A nanobody against the Aeromonas veronii antirestriction protein

The starting design is a 118-residue nanobody: QVQLQESGGGLVQAGGSLRLSCAASGTNLSDYVNGWYRQAPGKERELVAGIFSDFVFLYADSVKSRFTISRDNAKNTVYLQMNSLKPEDTAVYYCAALDLGGVMADYWGQGTQVTVSS

Its target is the antirestriction protein of Aeromonas veronii, possibly just one domain of it: MLSIRGGSWEYCEDSLTGTWYMRPVDTSQSIHIAVFGNFFDEKVSPDAAGVIVTLFALNTLCYRFQNEPKVFEAFERLKEFAAKHQEGGAIYRAID

Computed backbone of the complex, before any changes:
């Protein structure tokens, strides 16, 4: 996993698949995510938090630009990455 | 030119409340991830709370249920409501805006001091 820092958030990329997401720069604290409407209110690692928020951002872009295949491909790849993630259950509950 | 200006800090007794404001100019805060960070003397800056959209919120575990981040899009202002304050919350609080749409660019305010006395 390649990581490039840009301030308080860092870009993460799986060089094998090109899957990418943004996450908070490494902290010693778990992050609590609340998603209105999904009744999700759970503590996750900073890495899982990054995957969750990036999936929401890409989902928004998919709706806004329905004909843009690059956005849809990025979204689908990150969902596949999330399914194999150590915290995949929490991630999928957050985005349900 | 994007500018972020924090206000609302001050001295408060433990158990008290403060509301921080971060007014933005030069852009719409709703186009960014908005966050509050804090830095106590001798410590690293840490994430306190963030808004990713109107419905996705992040909190550090140490402030969950005591702090609430919110945004007023009409006023282009993000807030941090801080309740049940503890001496450990003493820090300079910074507002930040993060652009997830391209090259990472963080915009930061100058900071506002929060001091919680026992």
């Amino acid at each position: 996993m390649l990581s490039i820092r840009g301030g308080s958030w860092e870009y993460c990329e799986d060089s094998l698949t090109g899957t990418w997401y943004m996450r908070p720069v490494d902290t010693s604290q778990s992050i609590h995510i609340a998603v209105f409407g999904n009744f999700f209110d759970e503590k996750v690692s900073p890495d899982a938090a990054g995957v969750i928020v990036t999936l929401f951002a890409l989902n928004t872009l998919c709706y806004r630009f329905q004909n843009e295949p690059k956005v849809f491909e990025a979204f689908e790849r990150l969902k596949e990455f999330a399914a194999k993630h150590q915290e995949g259950g929490a991630i999928y509950r957050a985005i349900d | 030119q994007v500018q972020l200006q924090e206000s609302g800090g001050g001295l408060v007794q433990a158990g008290g409340s403060l509301r921080l404001s971060c007014a933005a100019s030069g852009t719409n805060l709703s186009d960014y991830v908005n966050g509050w960070y804090r830095q106590a003397p001798g410590k690293e800056r840490e994430l306190v709370a963030g808004i990713f959209s109107d419905f996705v919120f992040l909190y550090a575990d140490s402030v969950k249920s005591r702090f609430t981040i919110s945004r007023d899009n009409a006023k282009n202002t993000v807030y941090l409501q801080m309740n049940s304050l503890k001496p450990e919350d003493t820090a300079v609080y910074y507002c930040a805006a993060l652009d997830l749409g391209g090259v990472m660019a963080d915009y930061w305010g100058q900071g506002t001091q929060v001091t919680v006395s026992s």

All structures and binding outcomes here are computed, and none has been measured. Residues are numbered sequentially along each chain, not by an antibody scheme.

The binder's CDR2 lies along a target strand, with Phe55, Phe57 and Tyr59 making backbone hydrogen bonds to target Phe36, Ala34 and His32, respectively. In CDR3, Leu98 meets target Trp9, while Leu100 and Met104 meet target Met22. The framework contributes too, including a salt bridge from Lys64 to target Asp41. Each variant is made from, and compared with, the best binder so far, called the parent sequence.

In CDR2, Phe52 touches target Val53, and Leu58 sits against target Trp9, Ile31, Ile33 and Val53. Which way does binding move with Phe52→Trp and Leu58→Glu together? Predicted binding deteriorates sharply, and no reliable pose emerges. Burying a charge among hydrophobic residues is a likely cause, though the bulkier tryptophan may contribute.

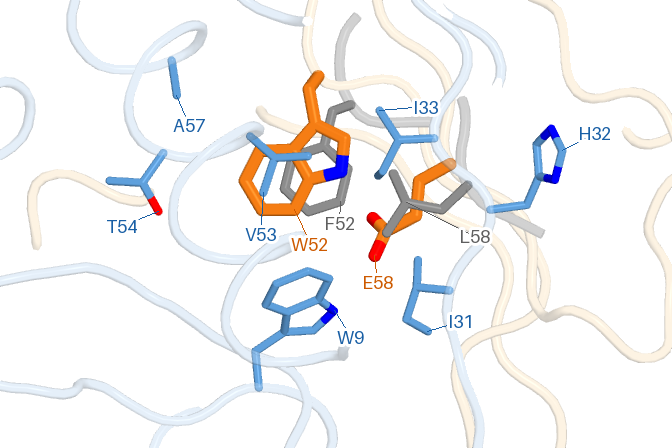
Leu58→Glu and Phe52→Trp near target Trp9, Ile31, Ile33 and Val53, with old side chains gray, new ones orange and target residues blue. Dashes in these pictures mark polar contacts in a single prediction; a bond that most other predictions lack is treated as absent in the text.

How does Tyr59→Pro, at the CDR2 residue whose backbone pairs with target His32, affect recognition? Modelled recognition suffers badly, and the binder cannot be placed with confidence. Proline lacks an amide hydrogen and restricts the backbone, so it probably disrupts the strand pairing.

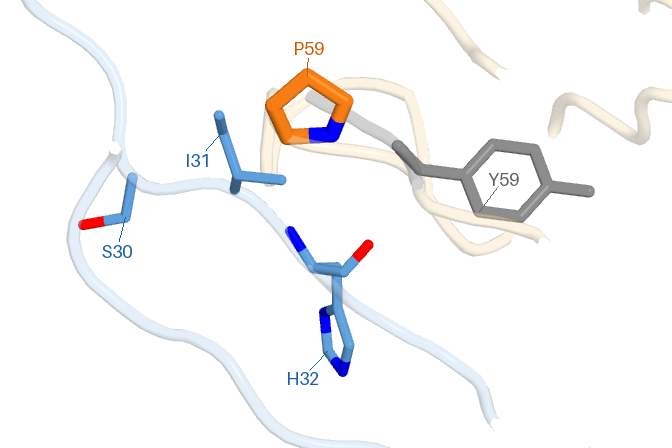
Tyr59→Pro laid onto the parent's pose, beside target Ser30, Ile31 and His32.

What happens to affinity when Leu58→Ala shortens the side chain facing target Trp9, Ile31, Ile33 and Val53? Predicted affinity holds about steady, and the parent sequence stays. Alanine only grazes target Ile31, His32 and Ile33, while binder Glu46 gains contact with target Asp26 and binder Asp106 forms a salt bridge with target Arg5. These gains may offset the lost packing.

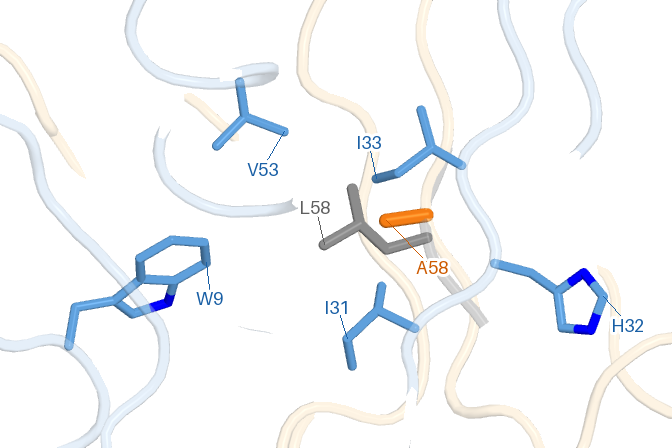
Leu58→Ala with target Trp9, Ile31, His32, Ile33 and Val53.

Besides making its backbone bond, Phe55 in CDR2 rests on target Val35, Phe36 and Phe56. Would Phe55→Ser lose grip? No, its predicted grip stays much the same, and the change is not kept. Serine preserves the bond to target Phe36 but gives up the packing, and binder Leu100 leaves target Met22. The backbone seems to matter more here than the ring.

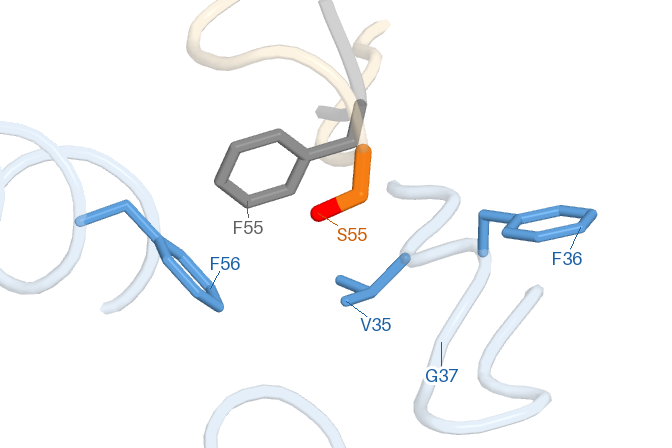
Phe55→Ser with target Val35, Phe36 and Phe56.

Would it help or hurt to enlarge that ring with Phe55→Trp, alongside Leu98→Phe where CDR3 touches target Trp9? Neither, in the prediction, so the parent sequence stands. Trp55 keeps only the backbone bond, and Phe98 still meets target Trp9. Binder Glu46, Leu58 and Asp61 lose their respective contacts with target Gln29, Trp9 and Ser30. The contacts do not explain why these losses cost so little.

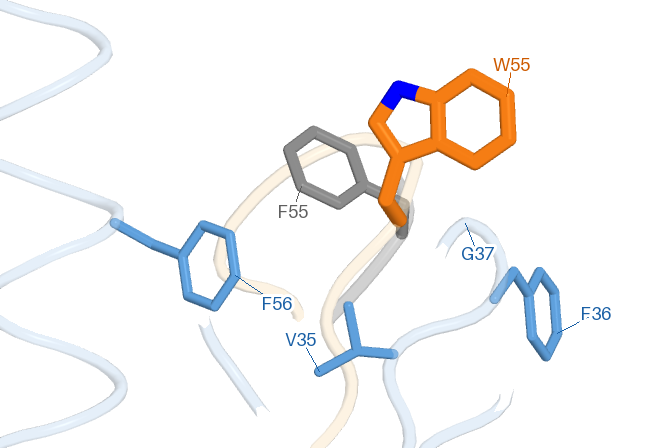
Phe55→Trp with target Val35, Phe36 and Phe56.

Binder Phe52 touches target Val53, and binder Phe57 pairs with the backbone of target Ala34. In which direction do Phe52→Leu and Phe57→Trp shift binding? Computed binding shows no clear shift, and neither is retained. Leu52 reaches target Val53 and Phe56, while Trp57 keeps the backbone bond and lies against target Ala34 and Phe36. Binder Asp106 also meets target Arg5, but binder Leu58 and Leu98 both leave target Trp9, perhaps cancelling the gains.

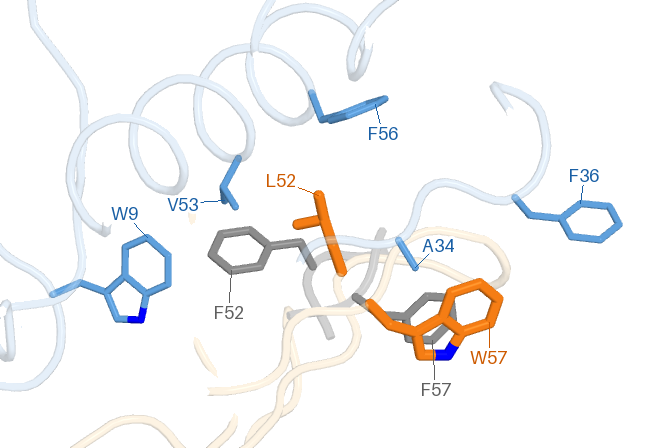
Phe57→Trp and Phe52→Leu with target Ala34, Phe36, Val53 and Phe56.

What does Met104→Ala, which trims a CDR3 side chain touching target Met22, do to recognition? Predicted recognition looks essentially the same, and the parent sequence is unchanged. Alanine makes no lasting contact, and binder Leu98 slips off target Trp9. The methionine's packing appears dispensable.

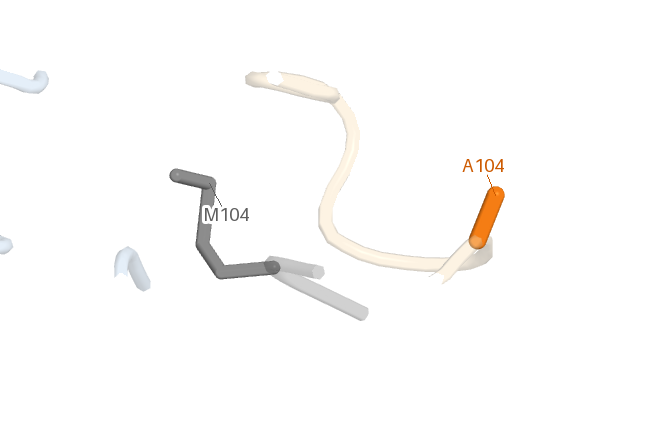
Met104→Ala, with the parent laid onto the variant's pose and no target residue close enough to draw.

How does affinity respond to Phe57→His, at the CDR2 position paired with target Ala34? Predicted affinity holds roughly level, so phenylalanine stays. Histidine keeps the backbone bond and adds contact with target Phe36. This position seems to work mainly through its backbone, which different rings can supply.

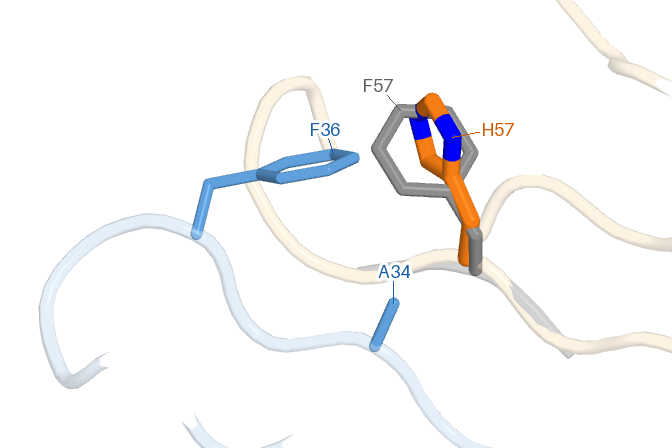
Phe57→His with target Ala34 and Phe36.

Would Leu98→Ile, reshaping the CDR3 side chain against target Trp9, loosen the binder's grip? No, its predicted grip tightens, and this variant becomes the parent sequence. Isoleucine touches the same tryptophan, so the contacts alone do not explain the gain. Branching closer to the backbone may steady the loop or fit the ring better.

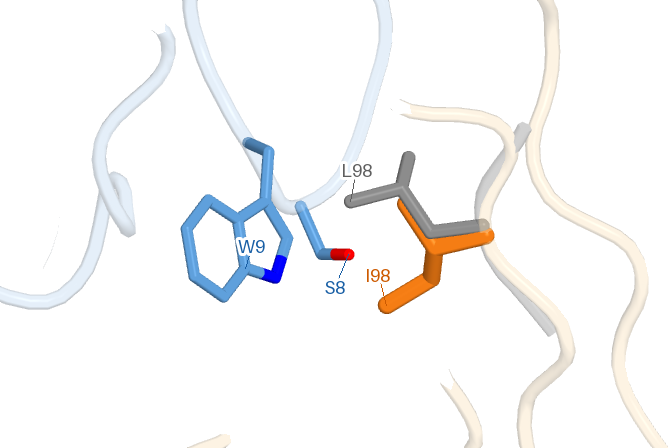
Leu98→Ile with target Ser8 and Trp9.

Leu100 in CDR3 now lies against both Trp9 and Met22 of the target. Would Leu100→Asp help or hurt? It hurts the modelled interaction and is dropped. Aspartate finds no stable contact, probably because a short, charged side chain prefers water to this nonpolar surface.

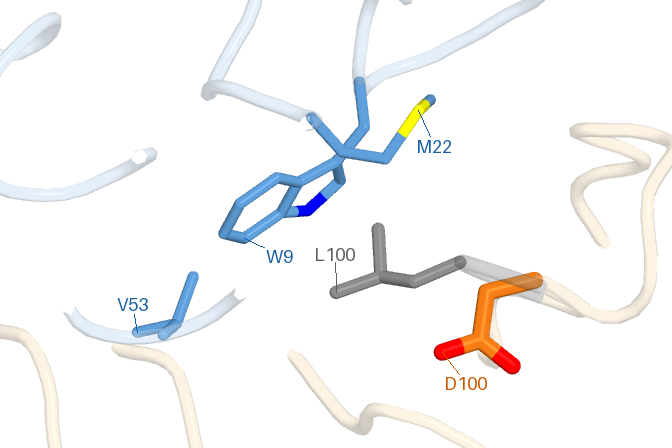
Leu100→Asp with target Trp9, Met22 and Val53.

Val56 in CDR2 touches target Val35 and Phe56, while Gly102 in CDR3 has no consistent partner. Where do Val56→Glu and Gly102→Trp take binding? Predicted binding deteriorates greatly, leaving no trustworthy pose. Glutamate may be costly against hydrophobic residues, or tryptophan may distort a loop that needs glycine; this variant cannot separate the two.

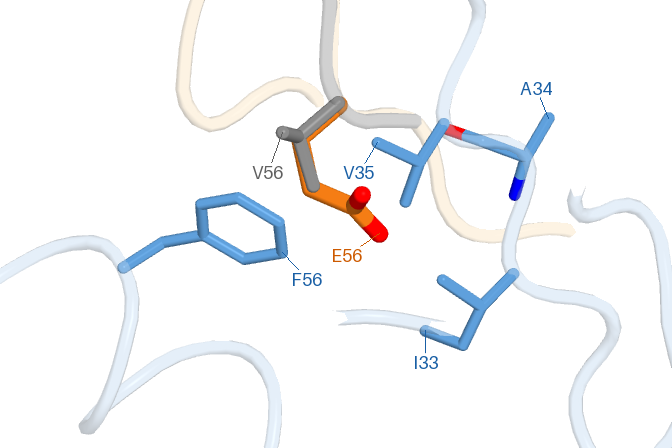
Val56→Glu laid onto the parent's pose, near target Val35 and Phe56.

How is recognition affected by Leu58→Gln, where leucine nestles among target Trp9, Ile31, Ile33 and Val53? Computed recognition suffers severely, and no dependable placement is found. Since alanine is tolerated here, the likely problem is burying a polar amide without hydrogen-bond partners, more than losing leucine's packing.

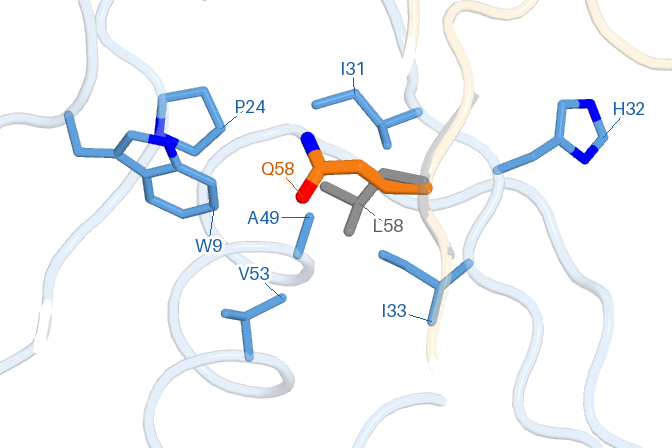
Leu58→Gln with target Trp9, Ile31, Ile33 and Val53.

Asp106 in CDR3 hydrogen-bonds to the side chain and backbone of target Ser8. What does Asp106→Glu do to affinity? Predicted affinity rises, and the change joins Ile98 in the parent sequence. Glutamate keeps those bonds, adds one to the backbone of target Trp9 and settles against target Gly7 and Ser8, although binder Phe57 loses a contact with target Phe36. The extra methylene plausibly lets the carboxylate reach further along this stretch.

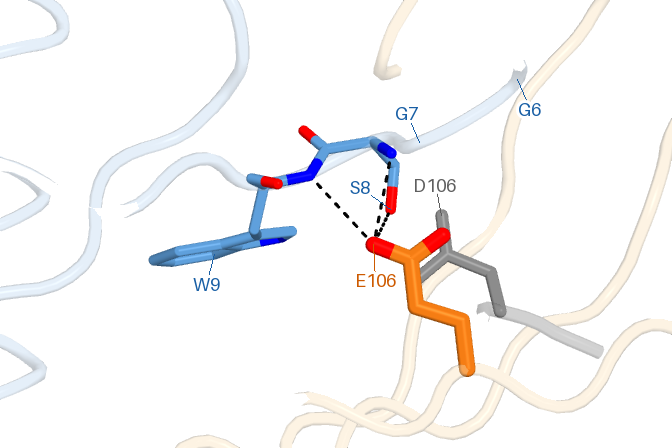
Asp106→Glu with target Gly7, Ser8 and Trp9.

Would the binder lose grip with Leu100→Tyr, replacing the leucine on target Trp9 and Met22? Yes, its grip is predicted to loosen, so leucine stays. Tyrosine touches target Ala57 instead, suggesting that the long, rigid side chain does not fit the spot leucine occupies.

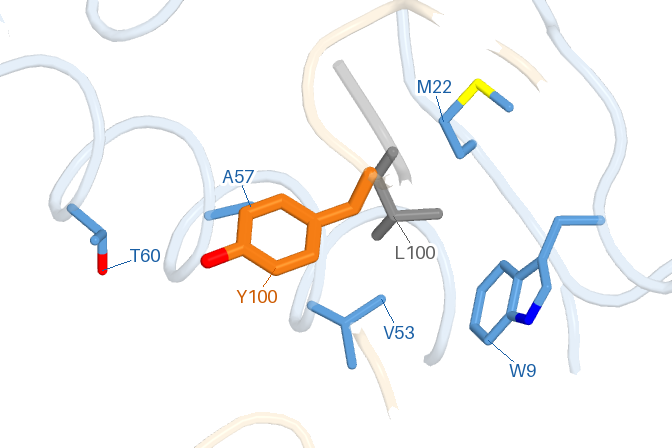
Leu100→Tyr with target Trp9, Met22 and Ala57.

Binder Phe55 now leans on target Phe36 and Phe56 and still bonds to the Phe36 backbone. Does Phe55→Gly help or hurt? It hurts predicted binding and is set aside. The backbone bond survives without the packing. Serine loses packing too, at no clear cost in an earlier parent sequence, so glycine's extra flexibility may be the trouble.

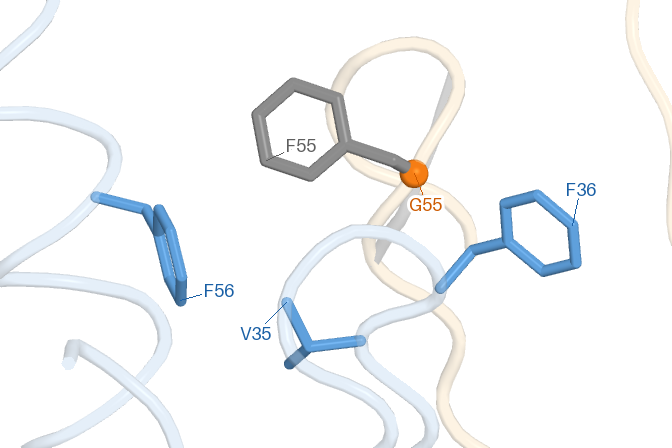
Phe55→Gly with target Val35, Phe36 and Phe56.

Binder Val56 currently touches target Phe56, and binder Met104 touches target Met22. Which way does binding go with Val56→Leu and Met104→Pro? Predicted binding improves, and both changes enter the parent sequence. Leu56 spans Val53 and Phe56 on the target helix, Pro104 just brushes target Ile4, and binder Tyr37 gains a hydrogen bond to target Ser8. Leucine may fill the space better and proline may stiffen CDR3, but neither can be credited alone.

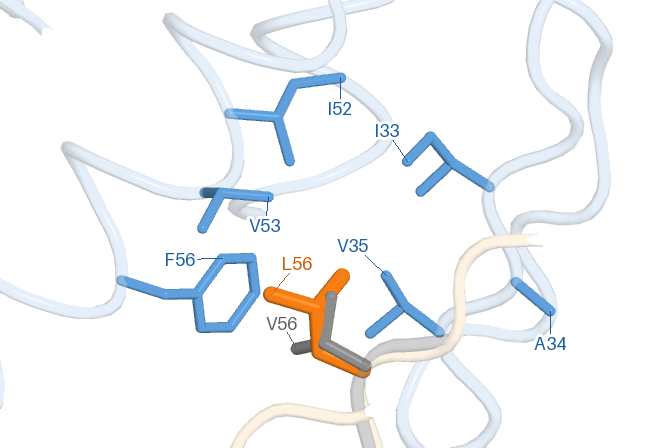
Val56→Leu with target Val35, Val53 and Phe56.

How well is the target recognised after Leu58→Trp, in the hollow lined by target Trp9, Ile31, Ile33 and Val53? Modelled recognition suffers, and the parent sequence keeps leucine. Tryptophan touches the same residues, while binder Phe52 gains contact with target Thr60 and binder Tyr37 loses its bond to target Ser8. The large ring may crowd the site and nudge the binder aside.

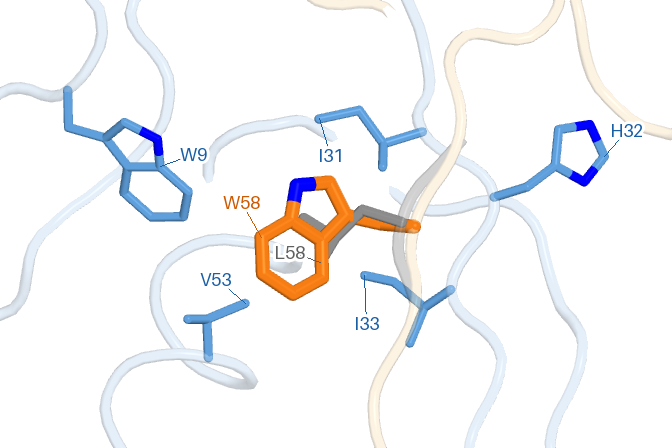
Leu58→Trp with target Trp9, Ile31, Ile33 and Val53.

The best design overall carries Val56→Leu, Leu98→Ile, Met104→Pro and Asp106→Glu: QVQLQESGGGLVQAGGSLRLSCAASGTNLSDYVNGWYRQAPGKERELVAGIFSDFLFLYADSVKSRFTISRDNAKNTVYLQMNSLKPEDTAVYYCAAIDLGGVPAEYWGQGTQVTVSS

It is predicted to bind far better than the starting design, with moderate confidence in the modelled interface.

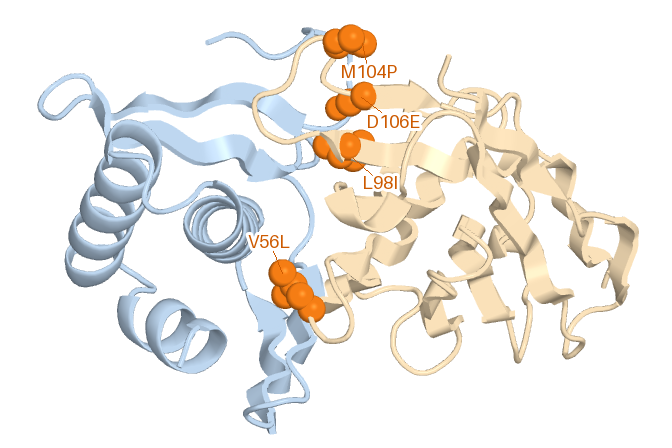
The final complex, with the target pale blue, the binder pale orange and the side chains that differ from the start as orange spheres.

For this target, the predictions favor a binder whose CDR2 backbone at positions 55, 57 and 59 pairs with target Phe36, Ala34 and His32. Side chains at 55 and 57 have some freedom, but glycine at 55 and especially proline at 59 are disfavored. Binder position 58 suits a nonpolar side chain of modest size, leucine or alanine, with tryptophan faring worse and glutamine far worse. Leucine at binder position 56 is favored in company with proline at 104, while glutamate at 56 or 58 is suspect, though each appears only alongside another change.

In CDR3, the predictions favor isoleucine at 98 against target Trp9, glutamate at 106 bonding to target Ser8 and Trp9, and leucine at 100 across target Trp9 and Met22, where aspartate and tyrosine are best avoided.